# Editing an antibody against a DNA ligase BRCT domain

The target is the BRCT domain of DNA ligase from Orientia tsutsugamushi.

Target sequence (residues written without a prefix): GDNLLLSNQTIVFTGTFATVSRSEIKVQAEKLGAKVGTQVSNNTDLLVVGNKAGNKLQKAQQLGIKIINEEEWIKMVNEL

Starting antibody Fv (heavy chain H: and light chain L:, each numbered sequentially): VH: QVQLQESGPGLVKPSETLSLTCTVSGFSISTSYLHWVRQAPGKGLEWLGVIRPNGQTLYNTPFTSRLTISVDTSKNQFSLKLSSVTAADTAVYYCARENIVVEYHWGQGTLVTVSS VL: EIVLTQSPDFQSVTPKEKVTITCRASQSVHRRLHWYQQKPDQSPKLLIKHISTLLSGIPSRFSGSGSGTDFTLTINSLEAEDAATYYCQQQMNNRLTFGQGTKLEIK

Predicted complex (target, then binder):
């Protein structure tokens, strides 16, 4: 991958986001070098949680995966 | 260039509140996980707590009743307050910044001695 | 609470030898295990994140391995500048725990 901030990071998005669609946030992540996964696993580096988070949030908590919300994601992306 | 620097009194009397400030540059507090860690003389590292980008705090269990971590984004600072200190709280105190990809940058540390 | 136990506590080593330090967790930490180096009178420095990923600028003689509860830091061909205390650190549920440390000295 590129030498971007999120290169070699696997990110999962879950729930509904207030300011962007799921497809838009996926494109944002991919432009920063991330791989966007559909399932939370031990290889997941980050879970980004919108509204109505479900089983993926619980699994990320069980696996100790870093969890941020939409506001945290937007702030990080805007600083990149 | 990411920089963190601890500041505050080096001597605190027993039963009083230990108060430290970490002044930062080269990154945004609003997108960082901000930690306090301490190290008693000759001992290992002990995590105290973290404040998340959204302002939520998480404290190591022994410190939940005595510890407050806060941020002041306008001053590029975050702070530690530890109440009711004893000699056991004598340590080098470090602030540290963790970004979203688990990269840590540490301050130089500041020794705080709790003594009459 | 997750306890990390390192072995050995102390090791005196000859330059160019291979050094192995172990870290055992009291319960699984999955891939959330990191290694730090702390030289005398300095702050800790992150060497390896997520078991085996070297941070930028860390010499390739350092490597990490393991899974679940058992982890290893290896220094292939020790150099004099590697004399330091090494800590493993876990980060389950956004909480940090450090091992007790392993001090390496040069013979």
């Amino acid at each position: 991958g590129d030498n971007l901030l999120l290169s070699n990071q696997t990110i999962v998005f879950t729930g509904t986001f207030a300011t962007v669609s799921r497809s838009e946030i996926k494109v944002q992540a991919e432009k920063l070098g991330a791989k966007v996964g559909t399932q939370v696993s031990n290889n997941t580096d980050l879970l980004v949680v919108g509204n109505k988070a479900g089983n993926k949030l619980q699994k990320a908590q069980q696996l100790g995966i870093k969890i941020i919300n939409e506001e945290e994601w937007i702030k990080m992306v805007n600083e990149l | 260039q990411v920089q963190l620097q601890e500041s505050g009194p080096g001597l605190v009397k027993p039963s009083e509140t230990l108060s430290l400030t970490c002044t930062v540059s080269g990154f945004s507090i609003s997108t960082s996980y901000l930690h306090w860690v301490r190290q008693a003389p000759g001992k290992g590292l002990e995590w105290l707590g973290v404040i998340r980008p959204n302002g939520q705090t998480l404290y190591n269990t022994p410190f939940t009743s005595r510890l407050t971590i806060s941020v002041d984004t306008s001053k590029n600072q975050f702070s530690l307050k530890l109440s009711s200190v004893t000699a056991a709280d004598t340590a080098v105190y470090y602030c540290a910044r963790e970004n979203i990809v688990v990269e840590y940058h540490w301050g130089q540390g500041t020794l705080v001695t709790v003594s009459s | 609470e997750i306890v990390l136990t390192q072995s050995p506590d102390f090791q005196s080593v000859t330059p160019k030898e291979k050094v192995t330090i172990t870290c055992r967790a009291s319960q699984s930490v999955h891939r959330r295990l990191h290694w730090y180096q702390q030289k005398p009178d300095q702050s800790p420095k992150l060497l390896i994140k997520h078991i085996s990923t070297l941070l930028s600028g860390i010499p390739s003689r350092f490597s990490g391995s393991g899974s679940g509860t058992d982890f290893t830091l290896t220094i292939n061909s020790l150099e004099a500048e590697d004399a330091a205390t090494y800590y493993c650190q876990q980060q389950m549920n956004n909480r940090l725990t450090f091992g007790q440390g392993t001090k390496l000295e040069i013979k």

All structures and binding outcomes here are computational estimates, and none has been measured.

## Mutant 1

Q: Would H:Ser28→Tyr, H:Ser30→Gln and H:Glu98→Val make the binder better?

A: Probably not; predicted binding is far worse. Both serines originally hydrogen-bond to target Glu79, and H:Glu98 in CDR-H3 forms a salt bridge with Lys66. Valine cannot pair with that charge, but the mutant has no reliable pose, so the blame cannot be divided. The starting design remains the incumbent, the best design so far and the basis for the next mutant.

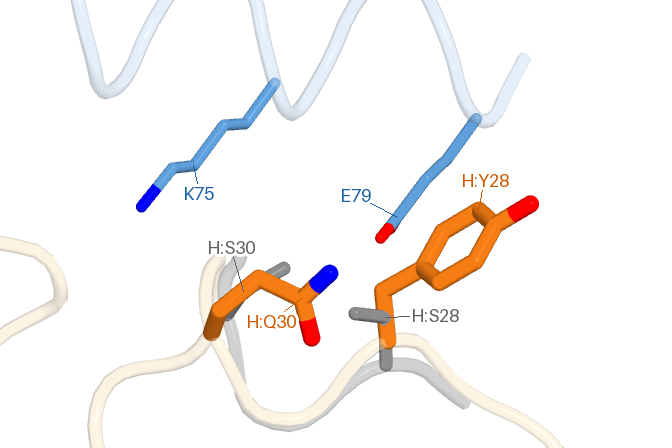
H:Ser28→Tyr and H:Ser30→Gln are overlaid on the earlier pose near Lys75 and Glu79, with old side chains gray, new ones orange and target residues blue. These views use one predicted model apiece and draw its polar contacts as dashes; the text counts only contacts that most of the models share.

## Mutant 2

Q: Might a mutant with H:Glu98→Val and L:Asn94→Gln bind more poorly?

A: Yes, much poorer binding is expected. L:Asn94 in CDR-L3 only grazes Lys66 in the incumbent, and again no dependable pose emerges. Both rejected mutants remove H:Glu98, which makes its salt bridge the leading suspect, although neither isolates it.

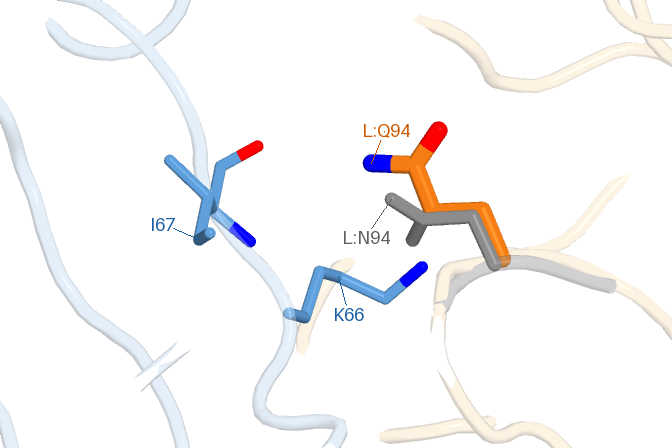
L:Asn94→Gln is overlaid on the earlier pose beside Lys66 and Ile67.

## Mutant 3

Q: Is H:Val101→Arg an upgrade?

A: Yes, a large predicted upgrade. The CDR-H3 valine rests against Leu6 and Gln9. Arginine instead lies against Leu5, hydrogen-bonds to its backbone and forms a salt bridge with Glu79. Its reach and charged tip plausibly explain the gain, even though H:Thr31 and H:Asn54 each lose a hydrogen bond. This mutant becomes the incumbent.

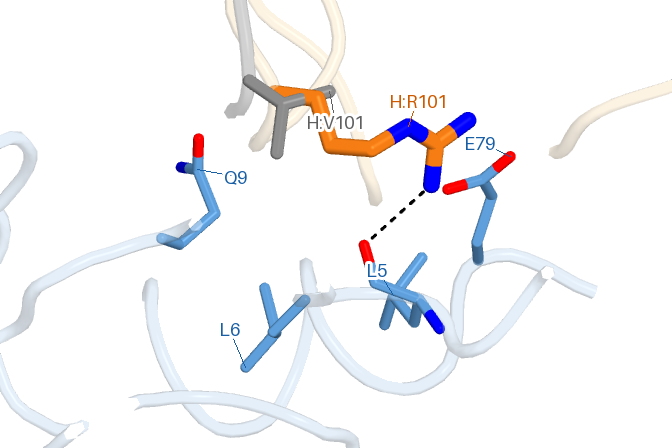
H:Val101→Arg is shown with Leu5, Leu6, Gln9 and Glu79.

## Mutant 4

Q: Is it correct to say that the L:Arg32→Gln mutant outperforms the incumbent?

A: No; it is predicted to underperform. The CDR-L1 arginine hydrogen-bonds to the backbones of Thr44 and Gly64 and touches Gly64 and Ile65. The shorter glutamine keeps only the packing against Gly64. In this design, the contacts gained elsewhere apparently do not cover the losses, so arginine stays.

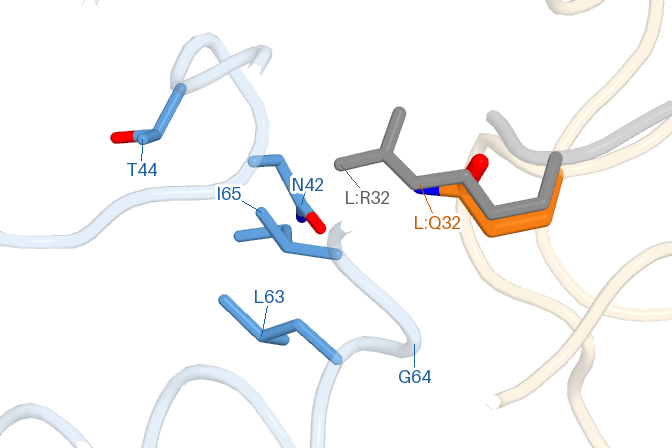
L:Arg32→Gln is shown near Thr44, Gly64 and Ile65.

## Mutant 5

Q: What is the effect of H:Pro53→Ile on binding?

A: Neutral, by prediction. The CDR-H2 proline contacts Glu72 and Met76, and its backbone hydrogen-bonds to Lys75. Isoleucine packs against all three but lacks that bond. Nearby, H:Tyr33 gains a hydrogen bond to Glu72 while H:Arg52 loses one to the Ile67 backbone. The trades seem to cancel, and the incumbent stands.

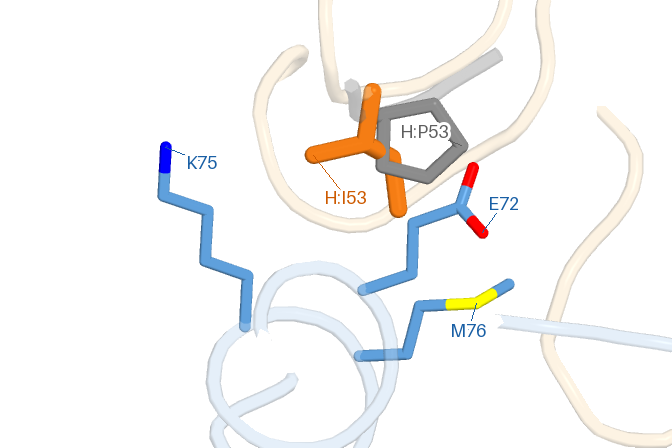
H:Pro53→Ile is shown with Glu72, Lys75 and Met76.

## Mutant 6

Q: Could H:Arg52→Tyr with L:Met92→Leu boost affinity?

A: No, the pair is predicted to reduce it sharply. In the incumbent, H:Arg52 forms a salt bridge with Glu72 and bonds to the Ile67 backbone, while L:Met92 lies against Leu63 and Gly64. Losing arginine's charge may be costly, but the mutant cannot be placed with confidence and either edit could contribute. Neither is kept.

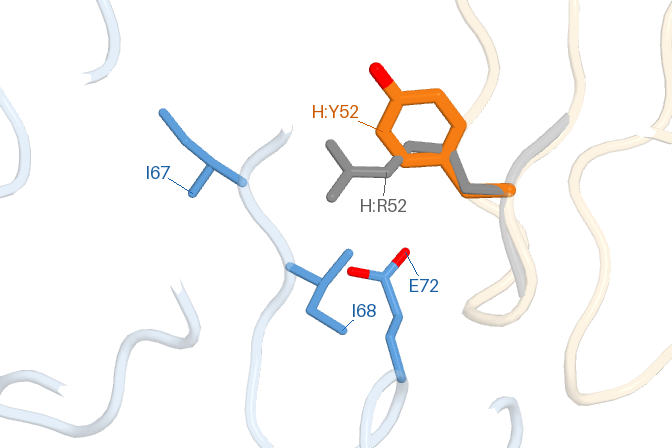
H:Arg52→Tyr is overlaid on the earlier pose near Ile67, Ile68 and Glu72.

## Mutant 7

Q: Would H:Phe27→Asn make the binder better?

A: Probably not; it looks far worse in the prediction. The CDR-H1 phenylalanine only brushes Leu80, and asparagine only brushes Glu79, so direct contacts do not explain the drop. The aromatic ring may support the loop's shape, which would fit H:Tyr33 losing contact with Ile68 and Met76. The edit is dropped.

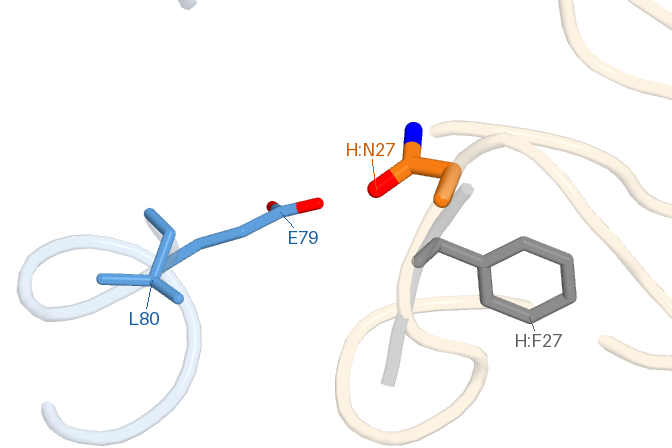
H:Phe27→Asn is shown beside Glu79 and Leu80.

## Mutant 8

Q: Might H:Arg52→Leu with L:Thr53→Glu be expected to weaken binding?

A: Yes, far weaker binding is expected. Leucine loses arginine's links to Glu72 and Ile67 and finds no stable partner. The new CDR-L2 glutamate touches Asn8, where threonine had no lasting contact, and the pose shifts. Both mutants lacking H:Arg52 fare badly, suggesting that its polar links matter, though each carries a second edit. The incumbent stays.

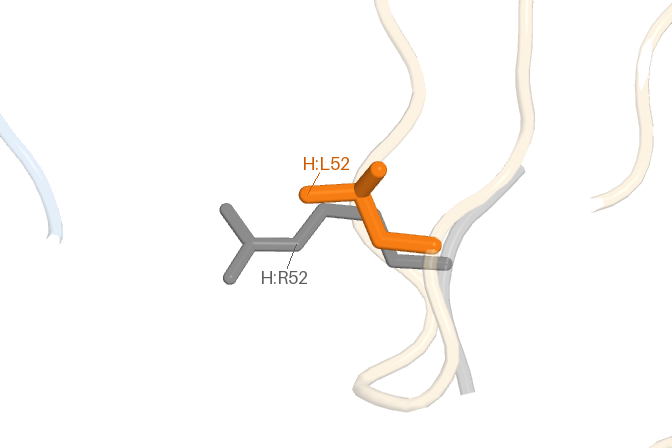
H:Arg52→Leu is shown with the old binder laid onto the new pose and no target residue close enough to draw.

## Mutant 9

Q: Is the combination of H:Pro53→Ile, H:Asn54→Ser and L:Arg32→Gln an upgrade?

A: Yes, a predicted upgrade. Isoleucine again spans Glu72, Lys75 and Met76. Serine gives up asparagine's hydrogen bond and packing with Glu72, and glutamine retains only its contact with Gly64. Singly, the isoleucine edit is neutral and the glutamine edit harmful, and the contacts do not readily explain this gain. Perhaps the smaller serine lets the interface settle differently, but it is not tested alone. All three edits enter the incumbent.

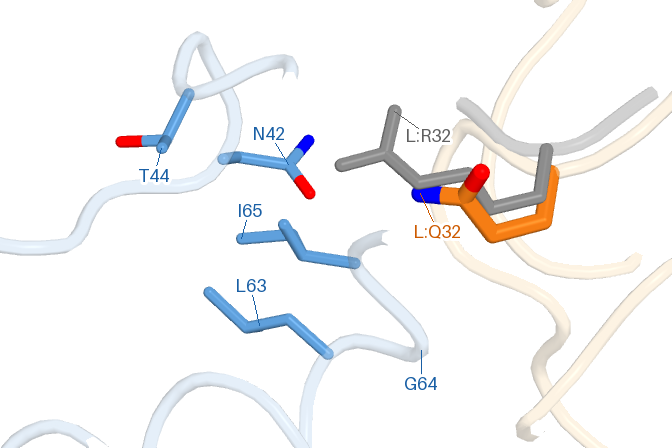
L:Arg32→Gln is shown with Asn42, Thr44, Leu63, Gly64 and Ile65.

## Mutant 10

Q: Is it correct to say that the reversal L:Gln32→Arg outperforms the incumbent?

A: No; its computed binding is worse. Arginine regains the Thr44 backbone bond and the Ile65 contact, but neighbouring L:Arg31 loses its bond to the Asn42 backbone. Compared with mutant 4, the preference has flipped, so the better residue here appears to depend on the CDR-H2 edits on the other chain. Glutamine stays.

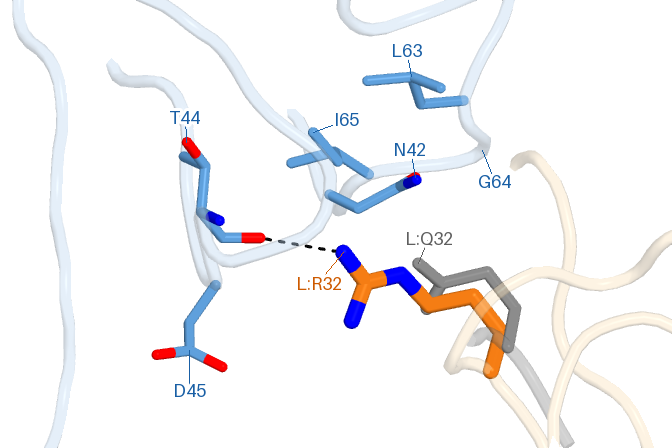
L:Gln32→Arg is shown near Asn42, Thr44, Gly64 and Ile65.

## Mutant 11

Q: What does H:Ile100→Pro do to binding?

A: The predicted effect is negative, and strongly so. This CDR-H3 isoleucine sits in a hydrophobic patch formed by Leu6, Leu46, Trp73 and Met76. Proline reaches only Leu5 and Leu6. Its compact ring probably leaves the patch underfilled and may also bend the loop. Isoleucine is retained.

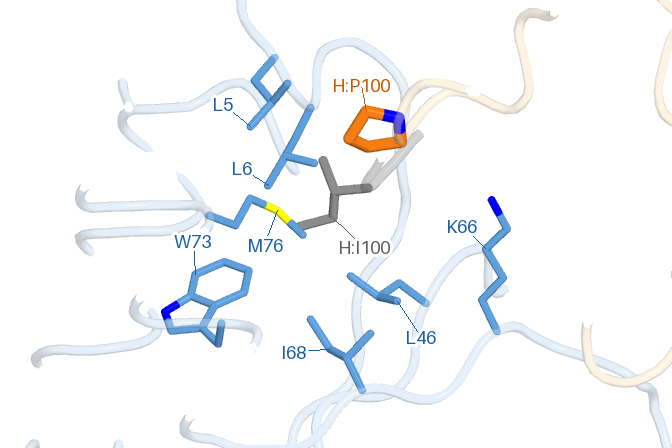
H:Ile100→Pro is shown among Leu5, Leu6, Leu46, Trp73 and Met76.

## Mutant 12

Q: Could L:Met92→Gly strengthen the binder's hold on the target?

A: No, modelled binding falls steeply. The CDR-L3 methionine covers Leu63 and Gly64, whereas glycine scarcely reaches Gly64. L:Arg31, L:Gln32 and L:Asn93 also lose contacts, suggesting that a substantial side chain here helps seat the light chain. The edit is discarded.

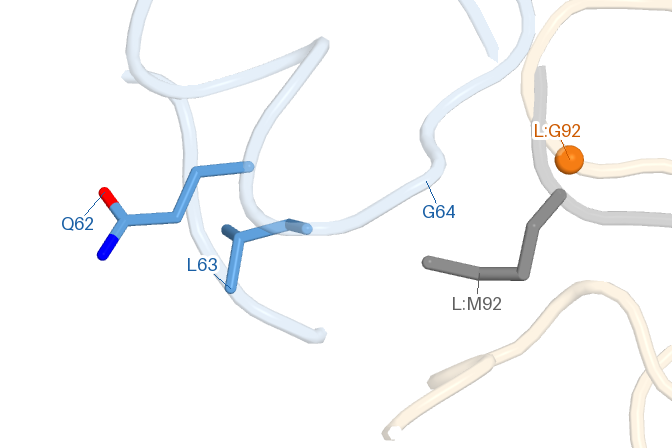
L:Met92→Gly is shown with Gln62, Leu63 and Gly64.

## Mutant 13

Q: Would H:Thr31→Arg, H:Asn99→Trp and L:Gln32→Leu improve the binder?

A: Probably not; the prediction is far worse. In the incumbent, H:Thr31 rests against Lys75 and Glu79, H:Asn99 skims Lys66, Met76 and Glu79, and L:Gln32 meets Gly64. The two bulkier heavy-chain residues might crowd the target helix, but without a trustworthy pose this is conjecture. None of the edits is kept.

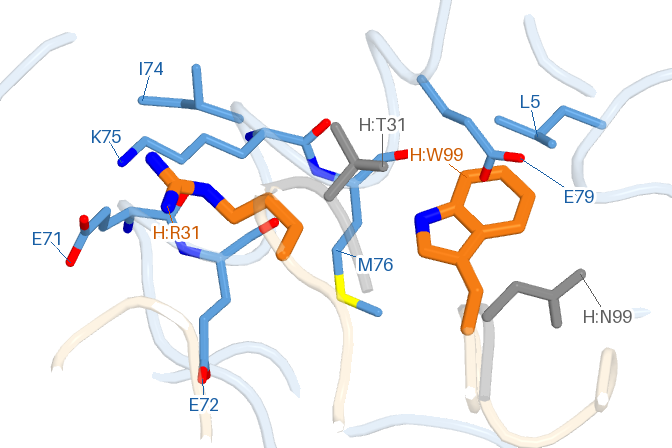
H:Thr31→Arg and H:Asn99→Trp are overlaid on the earlier pose near Lys75, Met76 and Glu79.

## Mutant 14

Q: Might a mutant with H:Val102→Thr and L:Met92→Tyr bind more poorly?

A: No; it is expected to bind better. The CDR-H3 valine hardly meets Lys66, while the similarly sized threonine offers it a hydroxyl for hydrogen bonding. Tyrosine keeps methionine's contacts with Leu63 and Gly64, extends to Gln62 and bonds to that residue's backbone. H:Arg52 also regains its Ile67 bond, and the H:Asn99 backbone bonds to Lys66. Either edit could drive the gain, and both join the incumbent.

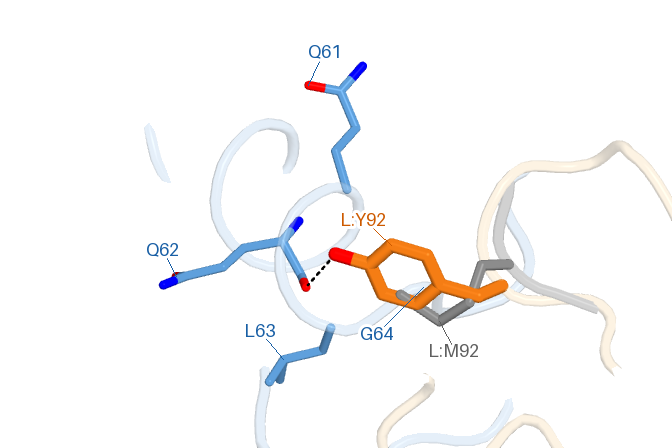
L:Met92→Tyr is shown with Gln61, Gln62, Leu63 and Gly64.

## Mutant 15

Q: Are H:Tyr33→Lys, H:Arg97→His and L:Arg31→Trp together an upgrade?

A: No, a large predicted downgrade. In the incumbent, H:Tyr33 bonds to Glu72 and lies against Met76, H:Arg97 pairs with Glu79, and L:Arg31 pairs with Asp45 and bonds to the Asn42 backbone. Replacing two salt-bridging arginines and an aromatic ring probably removes too much, though no convincing pose shows which loss matters most. The incumbent holds.

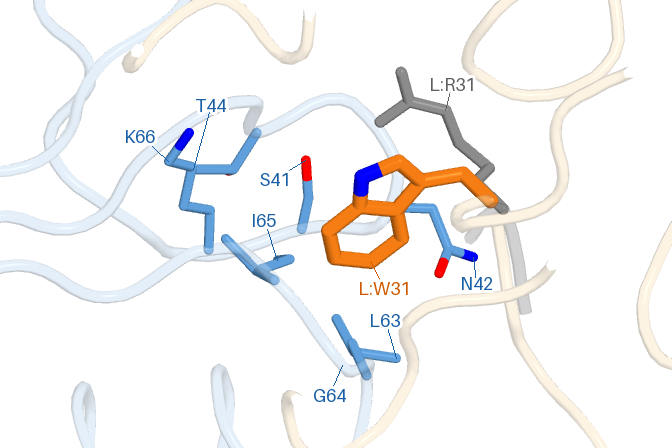
L:Arg31→Trp is overlaid on the earlier pose near Asn42, Thr44 and Gly64.

## What the predictions favor

The best design is mutant 14, predicted to bind far better than the start. It carries H:Pro53→Ile, H:Asn54→Ser, H:Val101→Arg, H:Val102→Thr, L:Arg32→Gln and L:Met92→Tyr.

Final sequence: VH: QVQLQESGPGLVKPSETLSLTCTVSGFSISTSYLHWVRQAPGKGLEWLGVIRISGQTLYNTPFTSRLTISVDTSKNQFSLKLSSVTAADTAVYYCARENIRTEYHWGQGTLVTVSS VL: EIVLTQSPDFQSVTPKEKVTITCRASQSVHRQLHWYQQKPDQSPKLLIKHISTLLSGIPSRFSGSGSGTDFTLTINSLEAEDAATYYCQQQYNNRLTFGQGTKLEIK

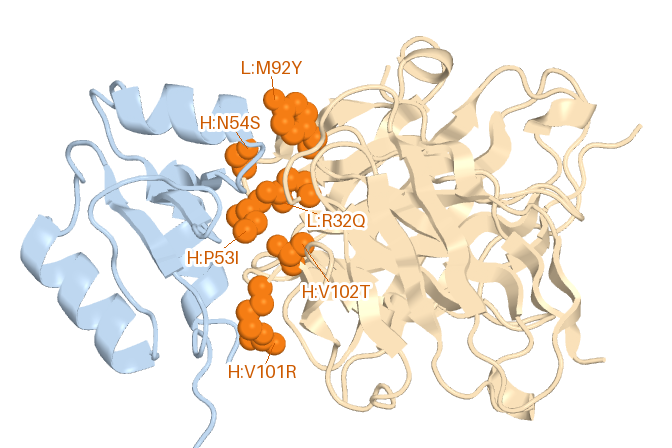
The final complex is shown with the target pale blue, the binder pale orange and side chains that differ from the start as orange spheres.

The predictions favor a hydrophobic anchor surrounded by polar partners. H:Ile100 fills the patch of Leu6, Leu46, Ile68, Trp73 and Met76, while the long H:Arg101 bonds to the Leu5 backbone, a contact that outlasts its Glu79 salt bridge. Opposite charges pair H:Glu98 with Lys66, H:Arg52 with Glu72, H:Arg97 with Glu79 and L:Arg31 with Asp45, though the evidence for their importance comes from combined edits.

A large side chain such as L:Tyr92 is favored over Leu63 and Gly64, together with the small polar H:Thr102 beside Lys66. L:Gln32 is preferred to arginine only in the design carrying H:Ile53 and H:Ser54. The predictions argue against breaking the charge pairs, putting proline at H:100 or glycine at L:92, and trading H:Phe27 for a small polar residue, however little it touches the target.